The target is a bacterial transposase family protein, or possibly one domain of it.

Target sequence: MKNIHPNISLSAAENRNVYRDGIELLLGRVSLLSGKDRVLMTMYLENGNTFYQMAQLVGVNEVTIARRIQKITRRLMEGEYIECLRNRDKFNRKEMNIARDYFLGGLSIKKIAVKRKMSYYGVRERVNKIRKTIRKLKN

Starting minibinder sequence: MEELKKELKELIEEYFRLVKEKERLPKYIEKREKEIEAIKDEEKREKLKKKSKWENLYRALSIHSKFKRIKNLIKEILEEIEKLEQ

The two are predicted to dock like this:
């Protein structure tokens, strides 16, 4: 079966069409993810795997998978890491790495401190600074 | 062979049911948005607006994932049928 996607005969006046705009944006941002989250989103959006199949692979129930997919989706669509990328010139590389770990990956400050070989306080201070900077940019 | 052809027919029928489901989604979203905009309580209206936005996206993702699955299954069956006809 050749690539028979429904034509975009949906009304252009229906706004930018949440279906197409949201899906295309998410697909383009999947590469920002790493580890398990990237695998889950690839399984779901590129392979068409069911939550049941994904749950069996990871060893959790389907509700846990569904909640994780929704959380990843929200972070990729409107998360603080995306705001950091939009305002890349306001953040150095260390801050971008921490933002990715914390705001996109959802790692705890303790885990980031171990991963990045920083003190707990150092990571927390940077997370707070990033959050404050983002709030100022949103007015 | 007959079993593969029957399965293929069922998948093609499901594919077109998904096409119709995708075509209905914009109308469903519009209707829901109008219902929410009619809510007089501003706090309740804005809360439901935000919740509905995410729910609509999740529906779109589900439909997208189902298309990926069905297209893959159809492709696999067509490849098997082709092998058997050789």
């Amino acid at each position: 079966m050749k690539n028979i996607h429904p034509n975009i005969s949906l009304s252009a006046a229906e706004n930018r069409n949440v279906y197409r705009d949201g899906i295309e944006l998410l697909l383009g941002r999947v590469s920002l993810l790493s580890g398990k989250d990237r695998v889950l989103m690839t399984m779901y959006l590129e392979n068409g795997n069911t939550f049941y199949q994904m749950a069996q692979l990871v060893g959790v129930n389907e509700v846990t998978i569904a909640r994780r997919i929704q959380k990843i989706t929200r972070r990729l669509m409107e998360g603080e890491y995306i705001e950091c990328l939009r305002n890349r010139d306001k953040f150095n590389r260390k801050e971008m790495n921490i933002a990715r770990d914390y705001f996109l990956g959802g790692l705890s400050i303790k885990k980031i401190a171990v991963k990045r070989k920083m003190s707990y306080y150092g990571v927390r201070e940077r997370v707070n600074k990033i959050r404050k900077t983002i709030r100022k940019l949103k007015n | 062979m007959e079993e593969l052809k029957k399965e293929l027919k069922e998948l093609i029928e499901e594919y077109f049911r998904l096409v119709k489901e995708k075509e209905r989604l914009p109308k469903y979203i519009e209707k829901r948005e109008k219902e929410i905009e009619a809510i007089k309580d501003e706090e309740k209206r804005e809360k439901l607006k935000k919740k509905s936005k995410w729910e609509n996206l999740y529906r779109a993702l589900s439909i997208h994932s189902k298309f990926k699955r069905i297209k893959n299954l159809i492709k696999e069956i067509l490849e098997e049928i082709e092998k058997l006809e050789q």

All complexes described here are modeled, and every binding outcome is a prediction drawn from them rather than a measurement.

## Variant 1: A60F

Ala60, on the binder's second helix, packs against target Ile23. With phenylalanine there, computed binding goes up, and the mutation is kept. Phe60 reaches target Tyr19 as well as Ile23, and the pose shifts, bringing the binder's first helix against target Ala12, Asn15 and Arg16. The ring probably covers nonpolar surface that alanine leaves open.

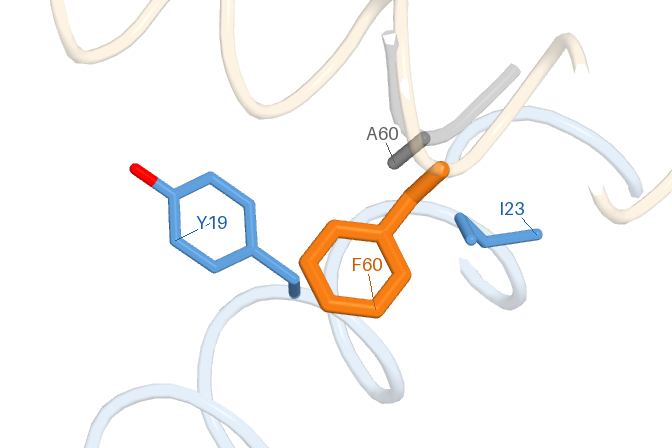
A60F beside target Tyr19 and Ile23, with the old side chain in gray, the new one in orange and target residues in blue. Dashes in these pictures mark polar contacts in a single prediction; a bond that most other predictions lack is treated as absent in the text.

## Variant 2: P26R and K53M

Binder Pro26, on the first helix, rests on target Ala12 and Arg16, while binder Lys53 only grazes target Tyr19. The calculation disfavors the pair, and the running best stands. Arg26 finds no stable contact, and Met53 remains peripheral. A positive charge near target Arg16 may be unwelcome, although the two mutations cannot be separated.

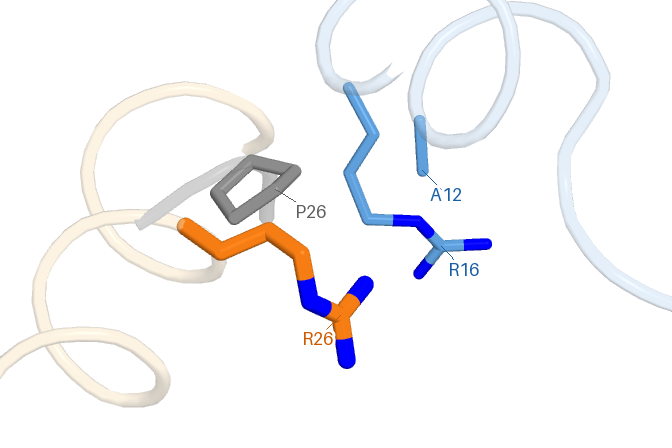
P26R with target Ala12 and Arg16.

## Variant 3: W54F

Binder Trp54 lies against target Arg74, Met77 and Glu78. Phenylalanine brings a large predicted loss, so tryptophan stays. Phe54 touches the same residues, leaving the size of the effect unexplained by contacts; the broader indole may simply cover them better.

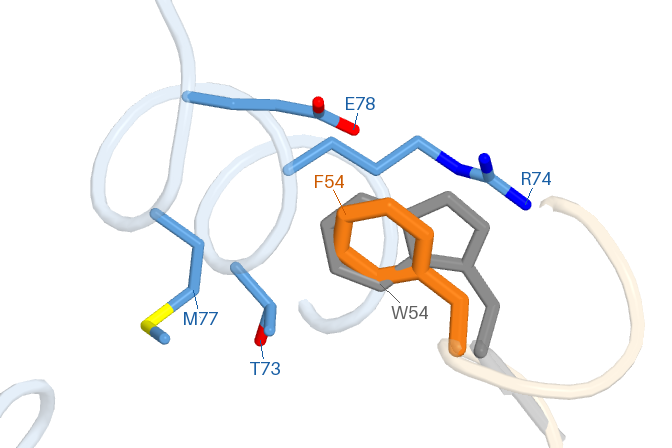
W54F with target Thr73, Arg74, Met77 and Glu78.

## Variant 4: P26V

This variant changes only binder Pro26, which contacts target Ala12 and Arg16. Computed binding is essentially unchanged, and the mutation is not adopted. Val26 keeps both contacts, suggesting that another compact nonpolar residue can do proline's job.

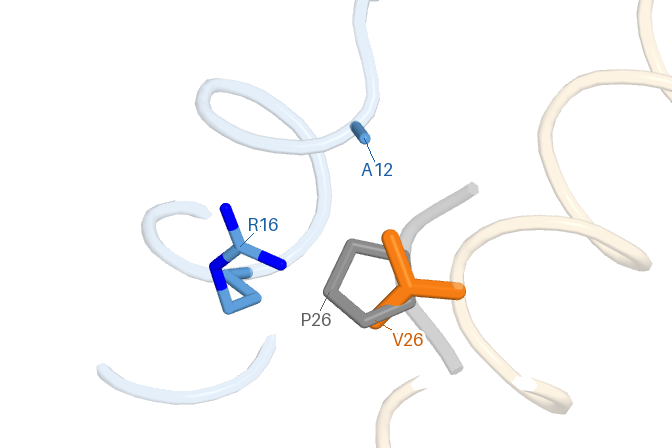
P26V with target Ala12 and Arg16.

## Variant 5: S65W

Binder Ser65 packs against target Tyr44 and hydrogen-bonds to its backbone. The calculation strongly disfavors tryptophan, and serine is retained. The variant cannot be placed reliably on the target. Most likely the bulky ring does not fit so close to the target's main chain, and it also removes the bonding hydroxyl.

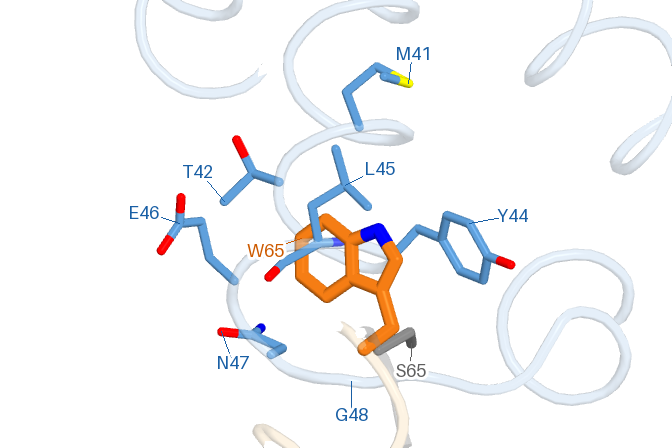
S65W laid onto the earlier design's pose, with target Met41, Thr42 and Tyr44 through Gly48.

## Variant 6: I29K and E33P

On the first helix, binder Ile29 packs against target Asn15 and Tyr19, and binder Glu33 hydrogen-bonds to the backbone of target Leu10. Computed binding goes down, and both mutations are dropped. Lys29 only brushes Tyr19, and Pro33 has no lasting contact. Lost packing, the lost hydrogen bond or helix distortion by proline could each contribute.

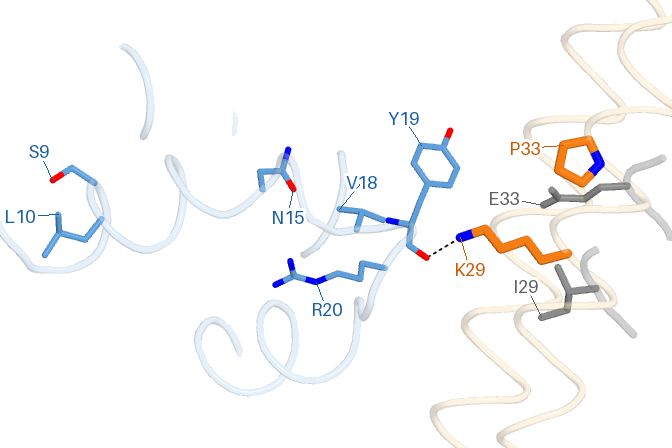
I29K and E33P with nearby target residues, including Leu10, Asn15 and Tyr19.

## Variant 7: L57F

In the running best, binder Leu57 touches only target Tyr19. Phenylalanine gives a predicted gain and is carried forward. Phe57 keeps Tyr19 and adds target Gly22, Ile23, Leu26, Thr73 and Met77. Its ring appears to fill a largely hydrophobic hollow between target helices, where Gly22, lacking a side chain, leaves room.

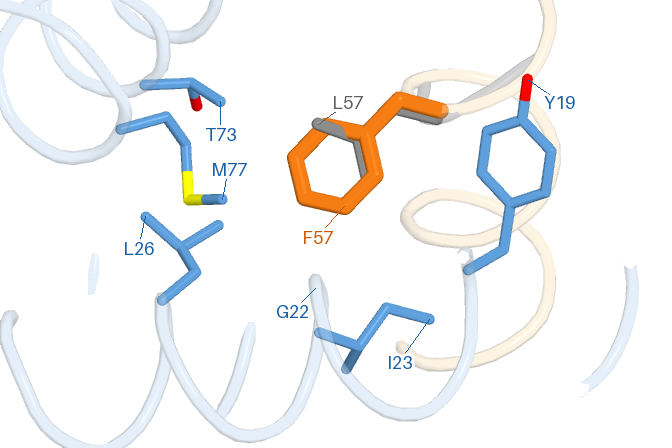
L57F with target Tyr19, Gly22, Ile23, Leu26, Thr73 and Met77.

## Variant 8: K22D

Binder Lys22, on the first helix, has no consistent target contact. The calculation favors aspartate, and this variant becomes the running best. Asp22 forms a salt bridge with target Arg16 and also hydrogen-bonds to it through its own backbone. Reversing the charge plausibly turns repulsion into attraction.

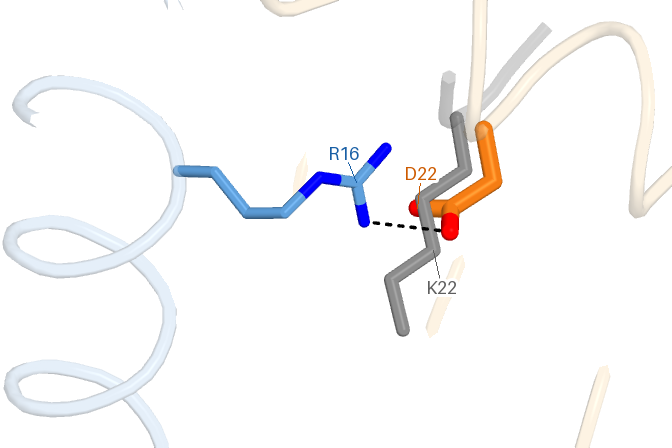
K22D with target Arg16.

## Variant 9: F60W

Binder Phe60 now packs against target Tyr19. With tryptophan, computed binding falls, so phenylalanine remains. Trp60 touches target Arg16 as well as Tyr19, but binder His64 loses contact with target Leu27. The site seems to suit a single ring, with the larger indole perhaps disturbing neighboring packing.

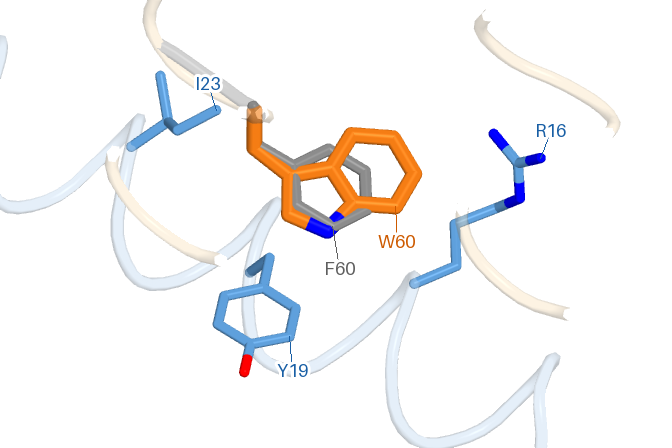
F60W with target Arg16, Tyr19 and Ile23.

## Variant 10: F57N

Binder Phe57 sits among target Tyr19, Gly22, Ile23, Leu26, Thr73 and Met77. Asparagine produces a large predicted loss and is discarded. No dependable binding pose emerges, probably because a small polar amide can neither fill this hollow nor find hydrogen-bond partners within it.

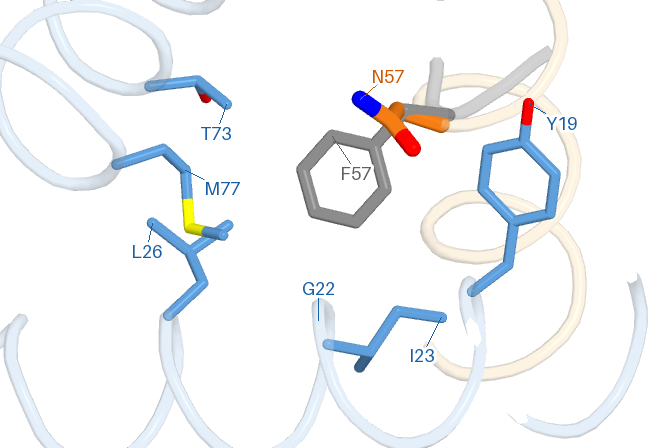
F57N laid onto the earlier design's pose, with target Tyr19, Gly22, Ile23, Leu26, Thr73 and Met77.

## Variant 11: F57L

This mutation returns binder Phe57, in the same hollow, to the original leucine. Computed binding goes down, and the running best is unchanged. Leu57 again reaches only target Tyr19. Hydrophobic character appears to preserve a pose, while spanning the site takes the size and shape of the ring.

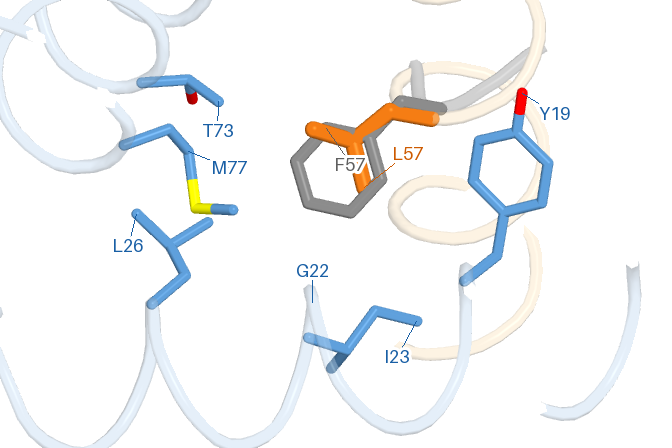
F57L with target Tyr19, Gly22, Ile23, Leu26, Thr73 and Met77.

## Variant 12: E23K and P26L

Binder Glu23 makes only glancing contact with target Arg16, and binder Pro26 packs against target Ala12 and Arg16. Together the mutations yield a predicted gain, and both are kept. Lys23 packs against target His5 and Ile8, with its backbone hydrogen-bonded to His5, while Leu26 retains Arg16. Binder Val19 now meets target Ile4, and binder Asp22 engages His5. This grip on the target's N-terminal loop may explain the gain, but neither mutation can be credited alone.

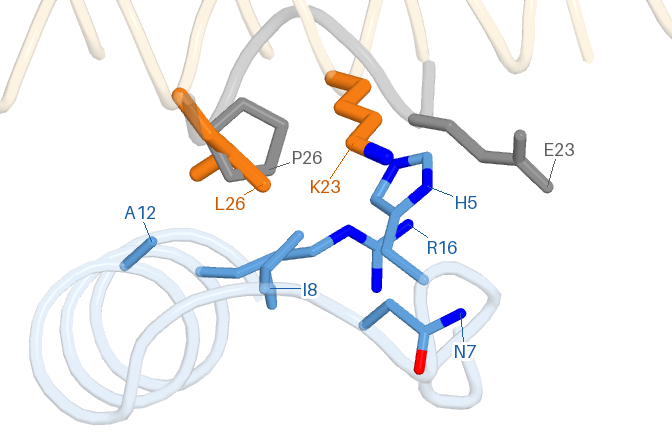
E23K and P26L with target His5, Asn7, Ile8, Ala12 and Arg16.

## Variant 13: K23Y

Binder Lys23 lies against target His5 and Ile8. Tyrosine leaves computed binding about level, so lysine stays. Tyr23 reproduces both the packing and the backbone hydrogen bond to His5, implying that a positive charge is not required here.

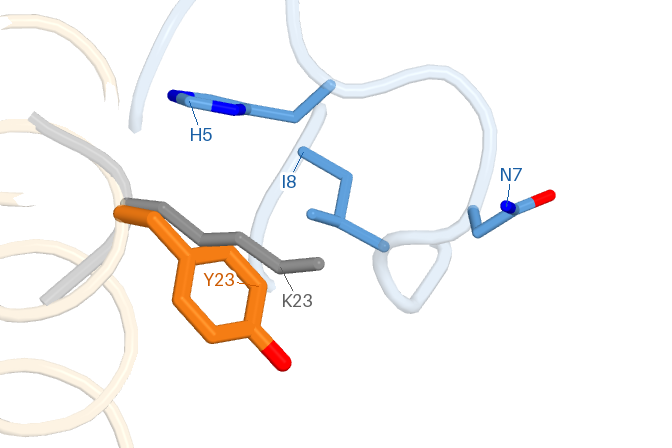
K23Y with target His5, Asn7 and Ile8.

## Variant 14: F67M

Binder Phe67, on the second helix, packs against target Ile4. Methionine is disfavored by the calculation and is not retained. Met67 holds no persistent contact, and binder Val19 and Asp22 lose target Ile4 and His5, respectively. The rigid ring may help hold the target's N-terminal loop in place.

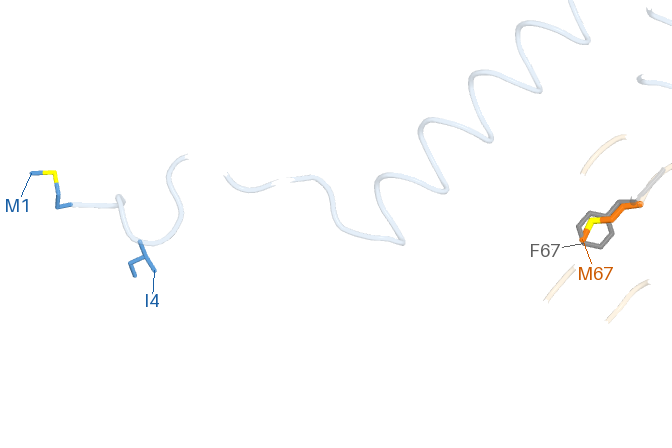
F67M with target Met1 and Ile4.

## Variant 15: L26Q and N56S

Binder Leu26 contacts target Arg16, and binder Asn56 contacts target Tyr19. Computed binding drops sharply, and the running best stands. The pose shifts: Gln26 lies against target Asn17, Ser56 still touches Tyr19, and binder Val19 and Asp22 release the N-terminal loop. Losing a nonpolar side chain at position 26 is a plausible cause, though N56S may share responsibility.

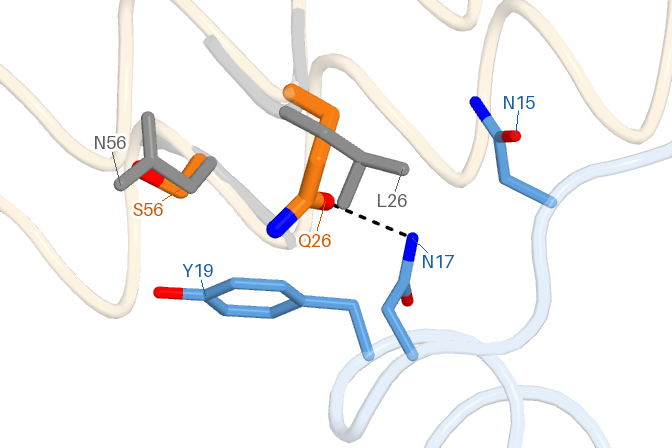
L26Q and N56S with target Asn15, Asn17 and Tyr19, the old binder laid onto the new pose.

## Variant 16: E30D

Binder Glu30 hydrogen-bonds to target Ser9 and to the backbone of target Ala12, against which it also packs. The calculation finds little difference with aspartate, and glutamate is kept. Asp30 bonds to target Ser11 instead, so this polar edge apparently offers alternative partners.

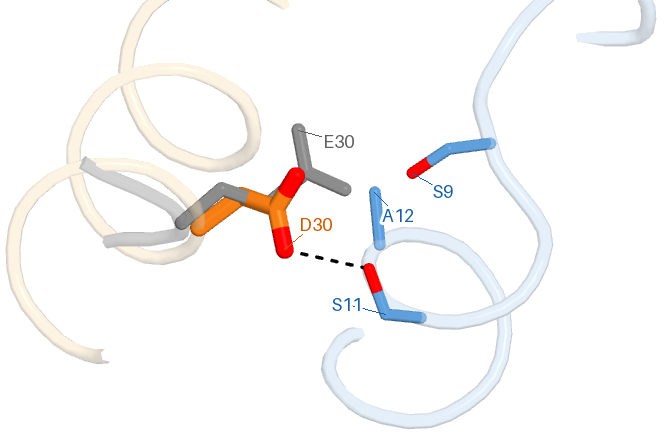
E30D with target Ser9, Ser11 and Ala12.

## Variant 17: F67Q and R69Q

Binder Phe67 rests on target Ile4, and binder Arg69 on target Gly48. The result is a predicted loss, and neither mutation is adopted. Gln69 still touches Gly48, but Gln67 has no stable partner, and binder Val19 and Asp22 again lose Ile4 and His5. The resemblance to F67M points to the missing ring, although R69Q is not tested alone.

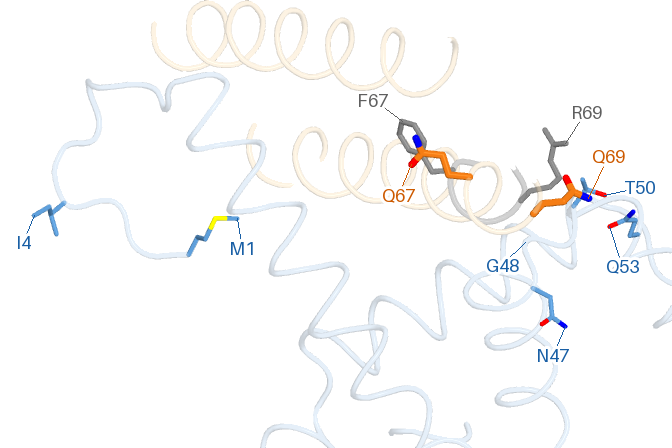
F67Q and R69Q with target Met1, Ile4, Asn47, Gly48, Thr50 and Gln53.

## Overall best design

Variant 12 is the overall best, carrying K22D, E23K, P26L, L57F and A60F. Its computed binding is far above that of the starting design, and its interface is modeled with confidence.

Final sequence: MEELKKELKELIEEYFRLVKEDKRLLKYIEKREKEIEAIKDEEKREKLKKKSKWENFYRFLSIHSKFKRIKNLIKEILEEIEKLEQ

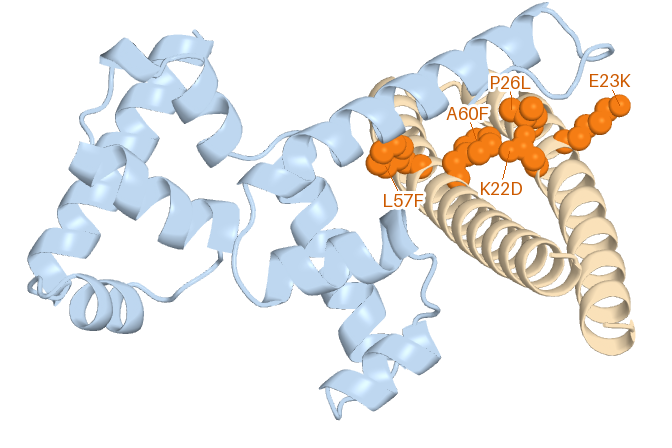
The final complex, with the target in pale blue, the binder in pale orange and side chains that differ from the start as orange spheres.

## What the predictions favor

The predictions favor an aromatic core on the binder's second helix: Trp54 against target Arg74, Met77 and Glu78, Phe57 in the hollow around target Gly22, and Phe60 on target Tyr19. Beside these, the small, polar binder Ser65 bonds to the backbone of target Tyr44, and binder Phe67 meets target Ile4. Binder Tyr58, Leu61 and His64 also line the interface but are not varied.

On the first helix, the calculation favors an acidic residue at position 22 facing target Arg16 and, more tentatively, a nonpolar one at 26. Position 23 accepts lysine or tyrosine against target His5 and Ile8, and position 30 accepts either acid.

The changes to avoid, by these predictions, are a smaller ring at binder position 54, a smaller or polar residue at 57, tryptophan at 60 or 65, and loss of the ring at 67. Arginine or glutamine at 26, lysine at 29 and proline at 33 are also suspect, although each appears only alongside another mutation.